The target was an aspartyl-phosphate phosphatase Spo0E family protein from Bacillaceae.

Target sequence: MDWYRKGQVKAGVASMSNEELNKLIAIKKMDLEECEQELNTRYYPSIVRIAMMNYIVILQKQLEEYSNNRINF

Starting nanobody, numbered sequentially along the chain: EVQLVESGGGLVQPGGSLTLSCAASGFTEGIILMAWYRQAPGKKRELVAGIDMLGIAKYMDSVKGRFTISRDNAKNSVYLQMNSLRAEDTAVYYCAAVRFSLRGTYYWGQGTLVTVSS

Co-folded model of the target and the binder:
Amino acid sequence: MDWYRKGQVKAGVASMSNEELNKLIAIKKMDLEECEQELNTRYYPSIVRIAMMNYIVILQKQLEEYSNNRINF
Amino acid sequence: EVQLVESGGGLVQPGGSLTLSCAASGFTEGIILMAWYRQAPGKKRELVAGIDMLGIAKYMDSVKGRFTISRDNAKNSVYLQMNSLRAEDTAVYYCAAVRFSLRGTYYWGQGTLVTVSS
């Protein structure tokens, strides 16, 4: 995550609208699905496979955080 | 596009120490792993150490306990601290970045020479 240069402002998830959160959730789900498919279908050296699995952990945590911050009625 | 610039190589006596630096610039989004590789003359390029997004480091067996990989996210840089250097550590050291998109595309620096000689 830190490695990605997410921009200078790490906007708090609590400041996002449901529309912004839903858009972000959709993007992160696509990244997660792609990463899982690549692990299942292609060979990667062990260090790269571990990095991909750790990326999945990060994406899953982000998805949980975004879902928890949506406003429900 | 990401660009990688290595520095810190040089001539050192056996038992000495060096710190290699790799500064990343440009588009670094999507990089899941930074690593150091080395290539000695007549040999294949080999993984030395790598560090992932969680800060988990891995090392080849021959450098464990002597080399330490670390990162500074504010500077978009990764470092290799090399202690207790041996003649067999002589090589050109390359910084590499692995981007997940494009099926783990590797980006390489131009290398920095480390010579360990008495």

All structures and outcomes were computed rather than measured, with each effect inferred by comparing predicted interfaces.

## Candidate 1

Leu33→Val/Met34→Trp, in CDR1, was predicted to weaken binding relative to the starting design. Leu33 had rested against target Ile47, Val48 and Ala51, and Met34 against target Trp3. The variant could not be placed reliably on the target, so its contacts offered no explanation.

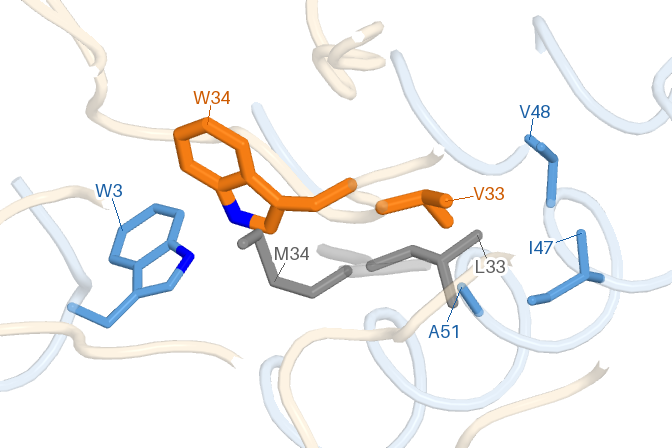
Leu33→Val/Met34→Trp with target Trp3, Ile47, Val48 and Ala51, showing old side chains in gray, new ones in orange and target residues in blue. Each close-up shows one of several predicted models, with close polar atoms joined by dashes; the description keeps to bonds found in a majority of the models.

## Candidate 2

With Met53→Asn/Lys58→Glu in CDR2, predicted affinity fell below that of the starting design. Met53 had contacted target Tyr4, Tyr55 and Ile58, while Lys58 lay against target Ile47 and Ile50. Shorter polar side chains may have suited these largely nonpolar surfaces poorly, although no dependable binding geometry emerged.

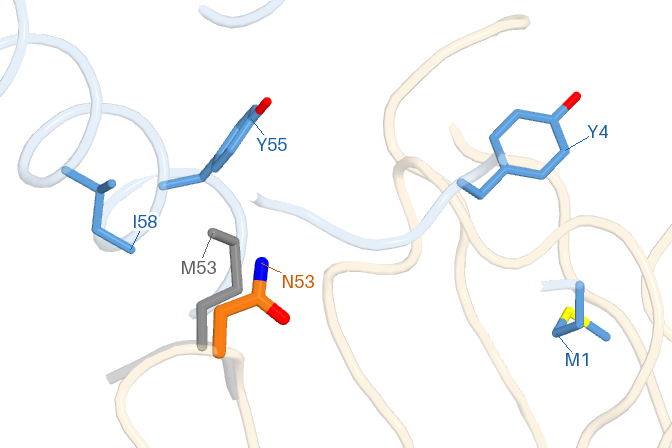
Met53→Asn beside target Met1, Tyr4, Tyr55 and Ile58.

## Candidate 3

Gly104→Leu, in CDR3, was predicted to strengthen binding greatly. Glycine had only grazed target Tyr44, whereas leucine supplied a hydrophobic side chain that packed against it. Nearby, binder Phe100 gained contact with target Asp31, and binder Leu102 met target Met30 and formed a backbone hydrogen bond to Asp31, suggesting a better-seated loop. This candidate became the running best.

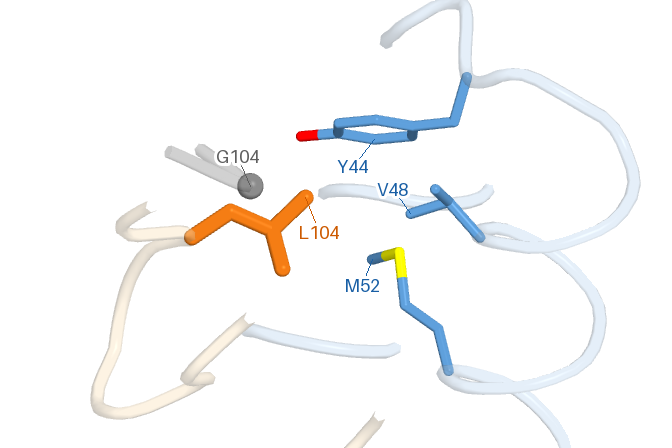
Gly104→Leu with target Tyr44, Val48 and Met52.

## Candidate 4

Leu102→Asn, in CDR3, was expected to give a weaker binder than the running best. Asparagine lost the contact with target Met30 and the backbone hydrogen bond to Asp31, merely brushing target Glu34 and Glu38. Binder Lys58 and Phe100 also separated from target Ile50 and Asp31, respectively. Leucine's nonpolar contact may have helped position the loop.

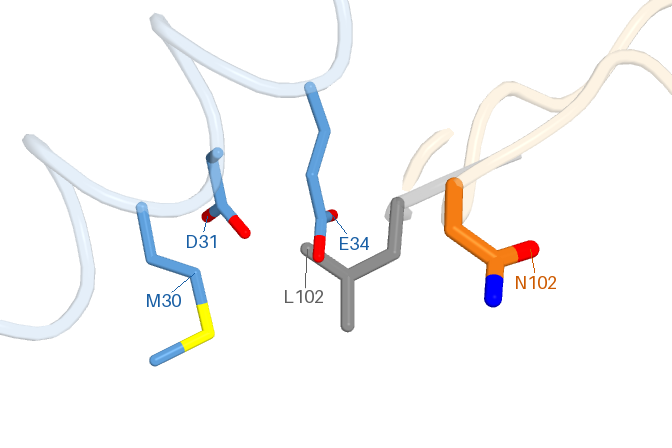
Leu102→Asn near target Met30, Asp31 and Glu34.

## Candidate 5

Asp52→Thr/Leu102→Gly left predicted binding essentially unchanged and was not retained. In CDR2, threonine preserved aspartate's hydrogen bond to target Asn54 and contact with Ala51 while reaching target Ile47 and Ile50. Binder Ile56 also met Ile50, although framework Leu47 left target Ile47. Glycine gave up leucine's interactions with target Met30 and Asp31, so a gain in one loop may have offset a loss in the other.

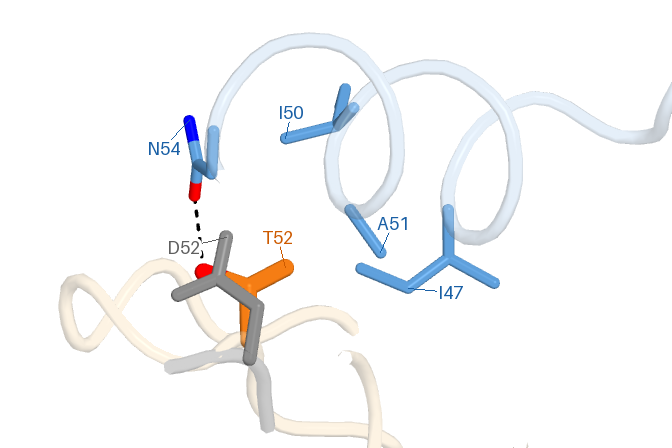
Asp52→Thr among target Ile47, Ile50, Ala51 and Asn54.

## Candidate 6

Predicted affinity fell sharply with Gly50→Ala/Tyr106→Pro. Gly50 in CDR2 had only skimmed target Ile47, as Tyr106 in CDR3 had target Val48. These marginal contacts did not explain the loss, and the variant had no reliable placement. An added methyl group or proline's constrained backbone might have disturbed the nanobody's own conformation.

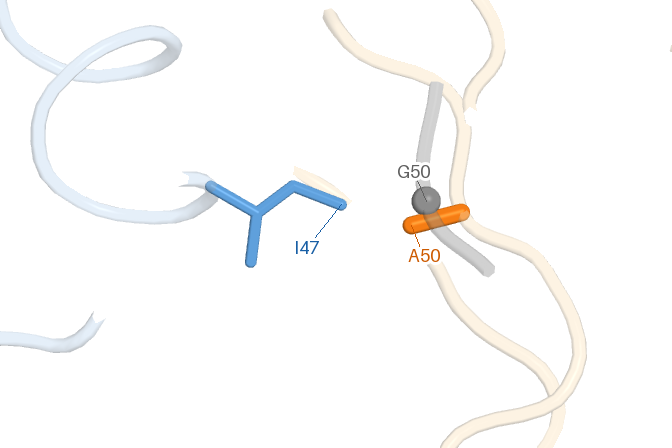
Gly50→Ala beside target Ile47.

## Candidate 7

Ile31→Leu/Asp52→Leu was predicted to diminish binding. In CDR1, Ile31 had touched target Trp3, but Leu31 found no steady partner. Leu52 contacted target Ile47, Ile50 and Ala51, yet its side chain could not hydrogen-bond to target Asn54. The nanobody also shifted, rearranging several other contacts, so the loss could not be assigned to either substitution.

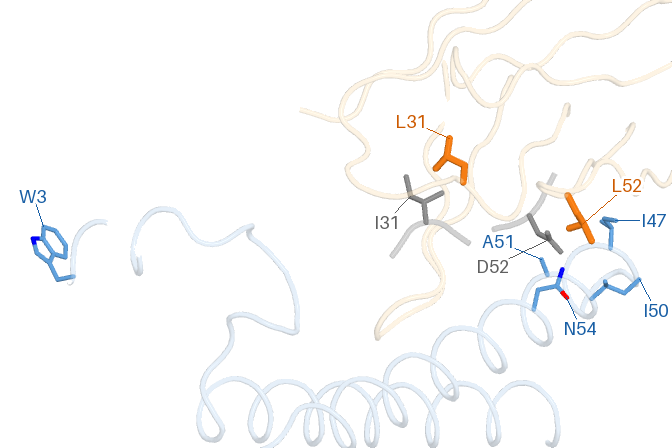
Ile31→Leu/Asp52→Leu with target Trp3, Ile47, Ile50, Ala51 and Asn54.

## Candidate 8

For Ile31→Trp/Leu104→Met, predicted binding was weaker than for the running best. Trp31 maintained contact with target Trp3, which binder Phe27 now also reached, and Met104 kept target Tyr44 while adding Met52. The broader contacts did not account for the decline.

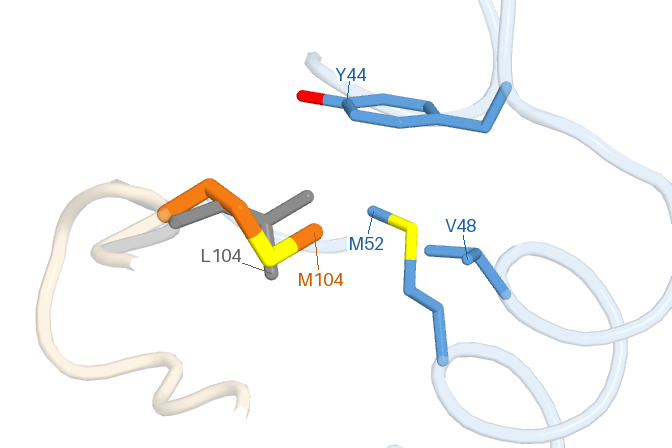
Leu104→Met near target Tyr44, Val48 and Met52.

## Candidate 9

Leu54→Gln, in CDR2, lowered predicted affinity. Leucine had packed against target Asn54 and Ile58, whereas glutamine made only glancing contact with target Tyr4 and Asn54. A polar amide was probably a poor replacement for leucine's hydrocarbon surface beside Ile58.

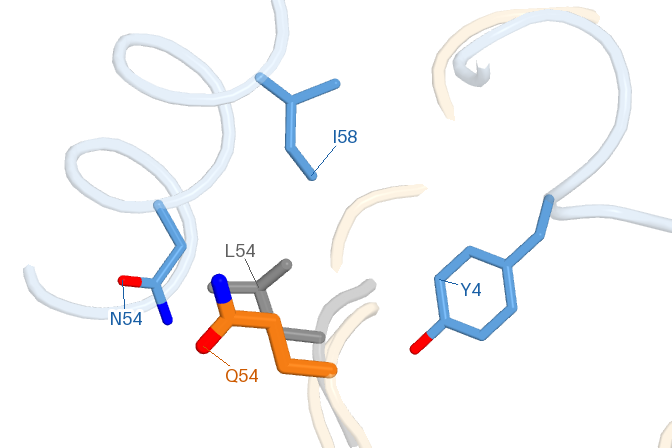
Leu54→Gln with target Tyr4, Asn54 and Ile58.

## Candidate 10

The Ile32→Phe/Lys58→Phe variant was expected to be a much weaker binder. In CDR1, Phe32 retained target Ala51, Met52 and Tyr55 and added Val48, while Phe58 kept lysine's partners, target Ile47 and Ile50. Binder Glu29 gained a salt bridge to target Lys28, but binder Leu102 lost target Met30. The rings may have been too bulky, although the contacts did not explain so large a loss.

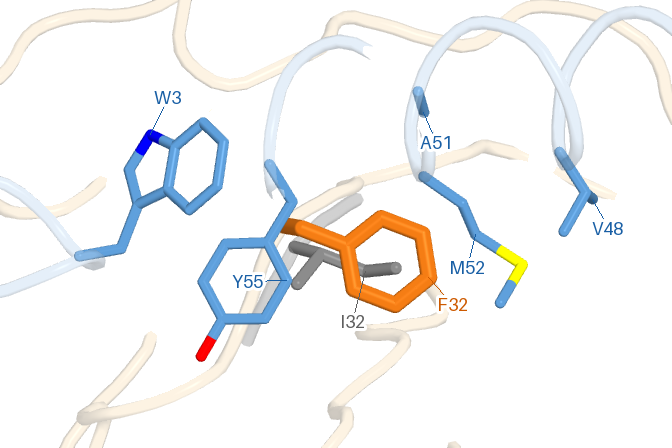
Ile32→Phe among target Trp3, Val48, Ala51, Met52 and Tyr55.

## Candidate 11

Ile32→Leu/Leu102→Trp was predicted to weaken binding substantially. Leu32 touched the same target residues as isoleucine, but Trp102 lost target Met30 and Asp31 and scarcely reached Glu34. Binder Phe100 also withdrew from target Asp31 and Met52. Either altered branching at position 32 or added bulk at 102 could have unsettled CDR3.

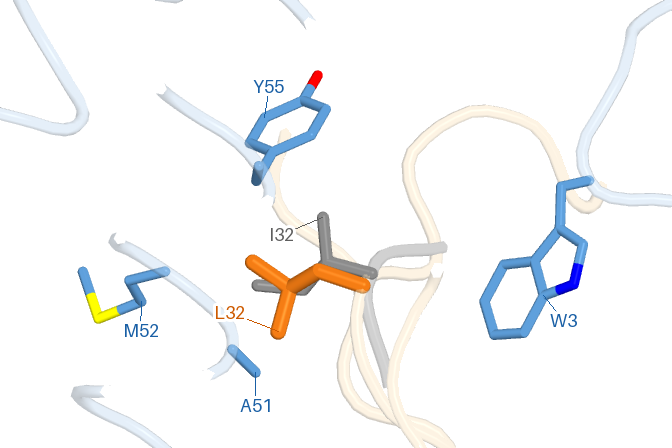
Ile32→Leu beside target Trp3, Ala51, Met52 and Tyr55.

## Candidate 12

Predicted binding was far weaker with Met53→Phe/Leu102→Trp. Phe53 added target Trp3 and Asn54 to methionine's contacts with Tyr55 and Ile58. Trp102 kept target Met30 but lost the backbone hydrogen bond to Asp31. Binder Leu33, Leu47 and Leu54 parted from target Ala51, Ile47 and Ile58, respectively, suggesting that the larger rings were accommodated at the expense of other packing.

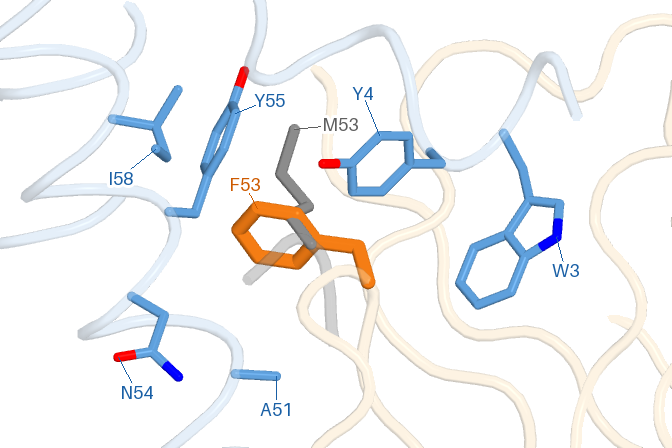
Met53→Phe with target Trp3, Tyr4, Ala51, Asn54, Tyr55 and Ile58.

## Candidate 13

Leu33→Val alone was predicted to diminish binding. The shorter valine held target Ile47 and Val48 but no longer reached Ala51. Binder Asp52 lost both its contact with Ala51 and its hydrogen bond to target Asn54, and a new salt bridge from binder Glu29 to target Lys28 evidently did not compensate. Leucine's length appeared to support the neighboring CDR2 interactions.

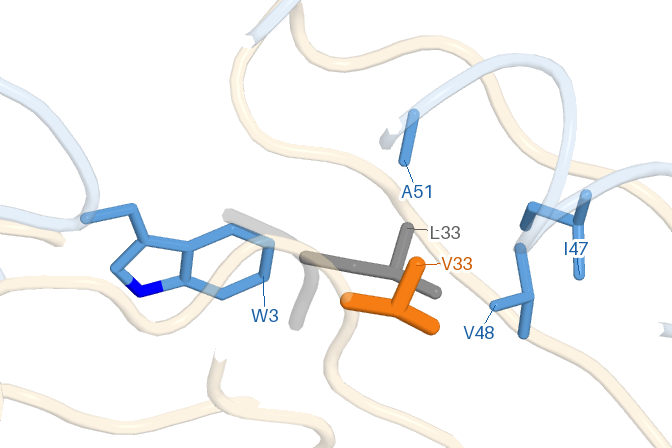
Leu33→Val near target Trp3, Ile47, Val48 and Ala51.

## Candidate 14

With Met53→Ile/Phe100→Val, predicted affinity fell steeply. Ile53 kept target Tyr55 and Ile58 and added Tyr4 and Asn54. Phe100 had spanned target Asp31, Glu34, Cys35, Glu38, Met52 and Tyr55, of which valine retained only Cys35. Binder Leu102 also lost its hydrogen bond to Asp31. Removal of the ring was a plausible cause, but it was not tested alone.

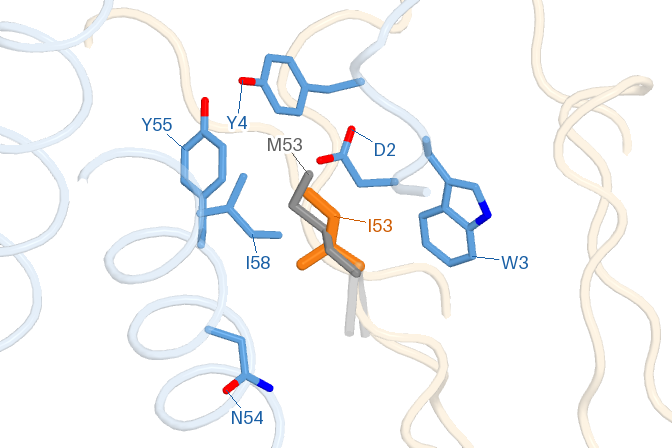
Met53→Ile among target Asp2, Trp3, Tyr4, Asn54, Tyr55 and Ile58.

## Candidate 15

Met53→Leu/Leu102→Ile was expected to yield a weaker binder. Leu53 preserved target Tyr55 and Ile58 and added Tyr4, but Ile102 exchanged the interactions with target Met30 and Asp31 for faint contact with Glu34 and Glu38. Binder Arg103 also approached the similarly charged target Arg42. Hydrophobicity alone may therefore have been insufficient at position 102, although the two substitutions were not separated.

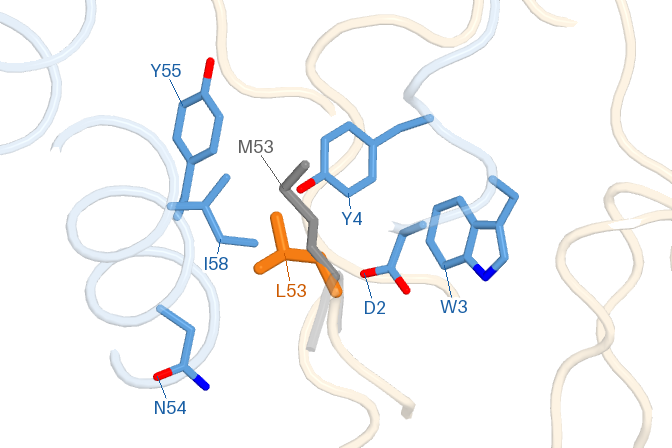
Met53→Leu beside target Asp2, Trp3, Tyr4, Asn54, Tyr55 and Ile58.

## Candidate 16

Asp52→Thr/Phe100→Tyr was predicted to boost binding and became the running best. Threonine again kept the hydrogen bond to target Asn54 while adding target Ile47 and Ile50. As before, binder Ile56 gained Ile50 and framework Leu47 lost Ile47. Tyr100 retained phenylalanine's contacts except target Glu34 and formed hydrogen bonds to target Glu38 and the Cys35 backbone, presumably through its hydroxyl. Both changes were chemically plausible contributors, and neither was isolated.

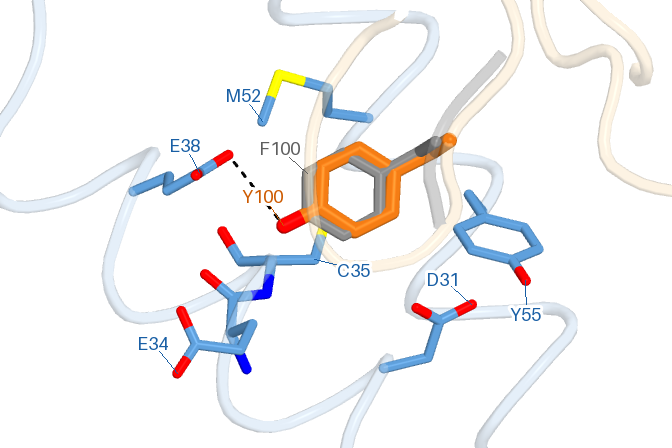
Phe100→Tyr with target Asp31, Glu34, Cys35, Glu38, Met52 and Tyr55.

## Final design and target preferences

Candidate 16, carrying Asp52→Thr/Phe100→Tyr/Gly104→Leu, was the best overall. Its predicted binding was much stronger than that of the starting design, and its interface was modelled with moderate confidence.

Final sequence: EVQLVESGGGLVQPGGSLTLSCAASGFTEGIILMAWYRQAPGKKRELVAGITMLGIAKYMDSVKGRFTISRDNAKNSVYLQMNSLRAEDTAVYYCAAVRYSLRLTYYWGQGTLVTVSS

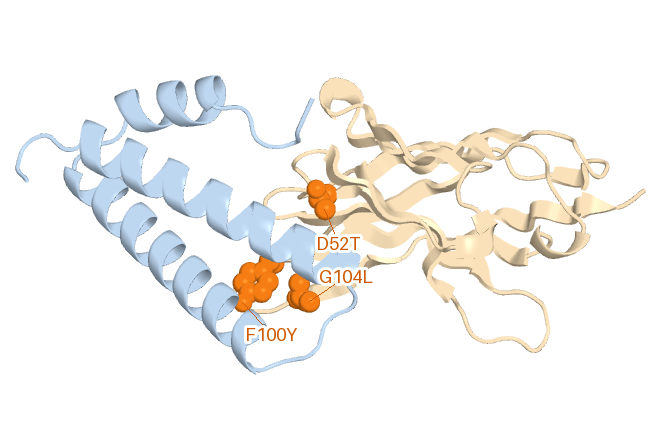
The final complex, with the target in pale blue, the binder in pale orange and side chains differing from the start as orange spheres.

The predictions favored closely fitted aliphatic side chains along the target's helical surface from Ile47 to Ile58. Binder Ile32, Leu33, Met53 and Leu54 supplied much of this packing, with single substitutions supporting leucine at both 33 and 54. At binder position 52, the better designs kept a small polar residue hydrogen-bonded to target Asn54, and threonine offered extra nonpolar contact.

In CDR3, the clearest predicted gain came from Leu104 against target Tyr44. The best design also had Leu102 against target Met30, with its backbone bonded to Asp31, and an aromatic ring at binder position 100, where tyrosine combined broad packing with hydrogen bonds to target Cys35 and Glu38.

The predictions disfavored shortening binder Leu33 or placing polar amides at binder positions 54 and 102. Paired substitutions also argued, less directly, against removing the ring at 100, introducing aromatic bulk at binder positions 31, 32, 34, 53, 58 or 102, and combining Ala50 with Pro106. Additional contacts alone did not ensure stronger predicted binding, particularly when existing packing or hydrogen bonds were lost.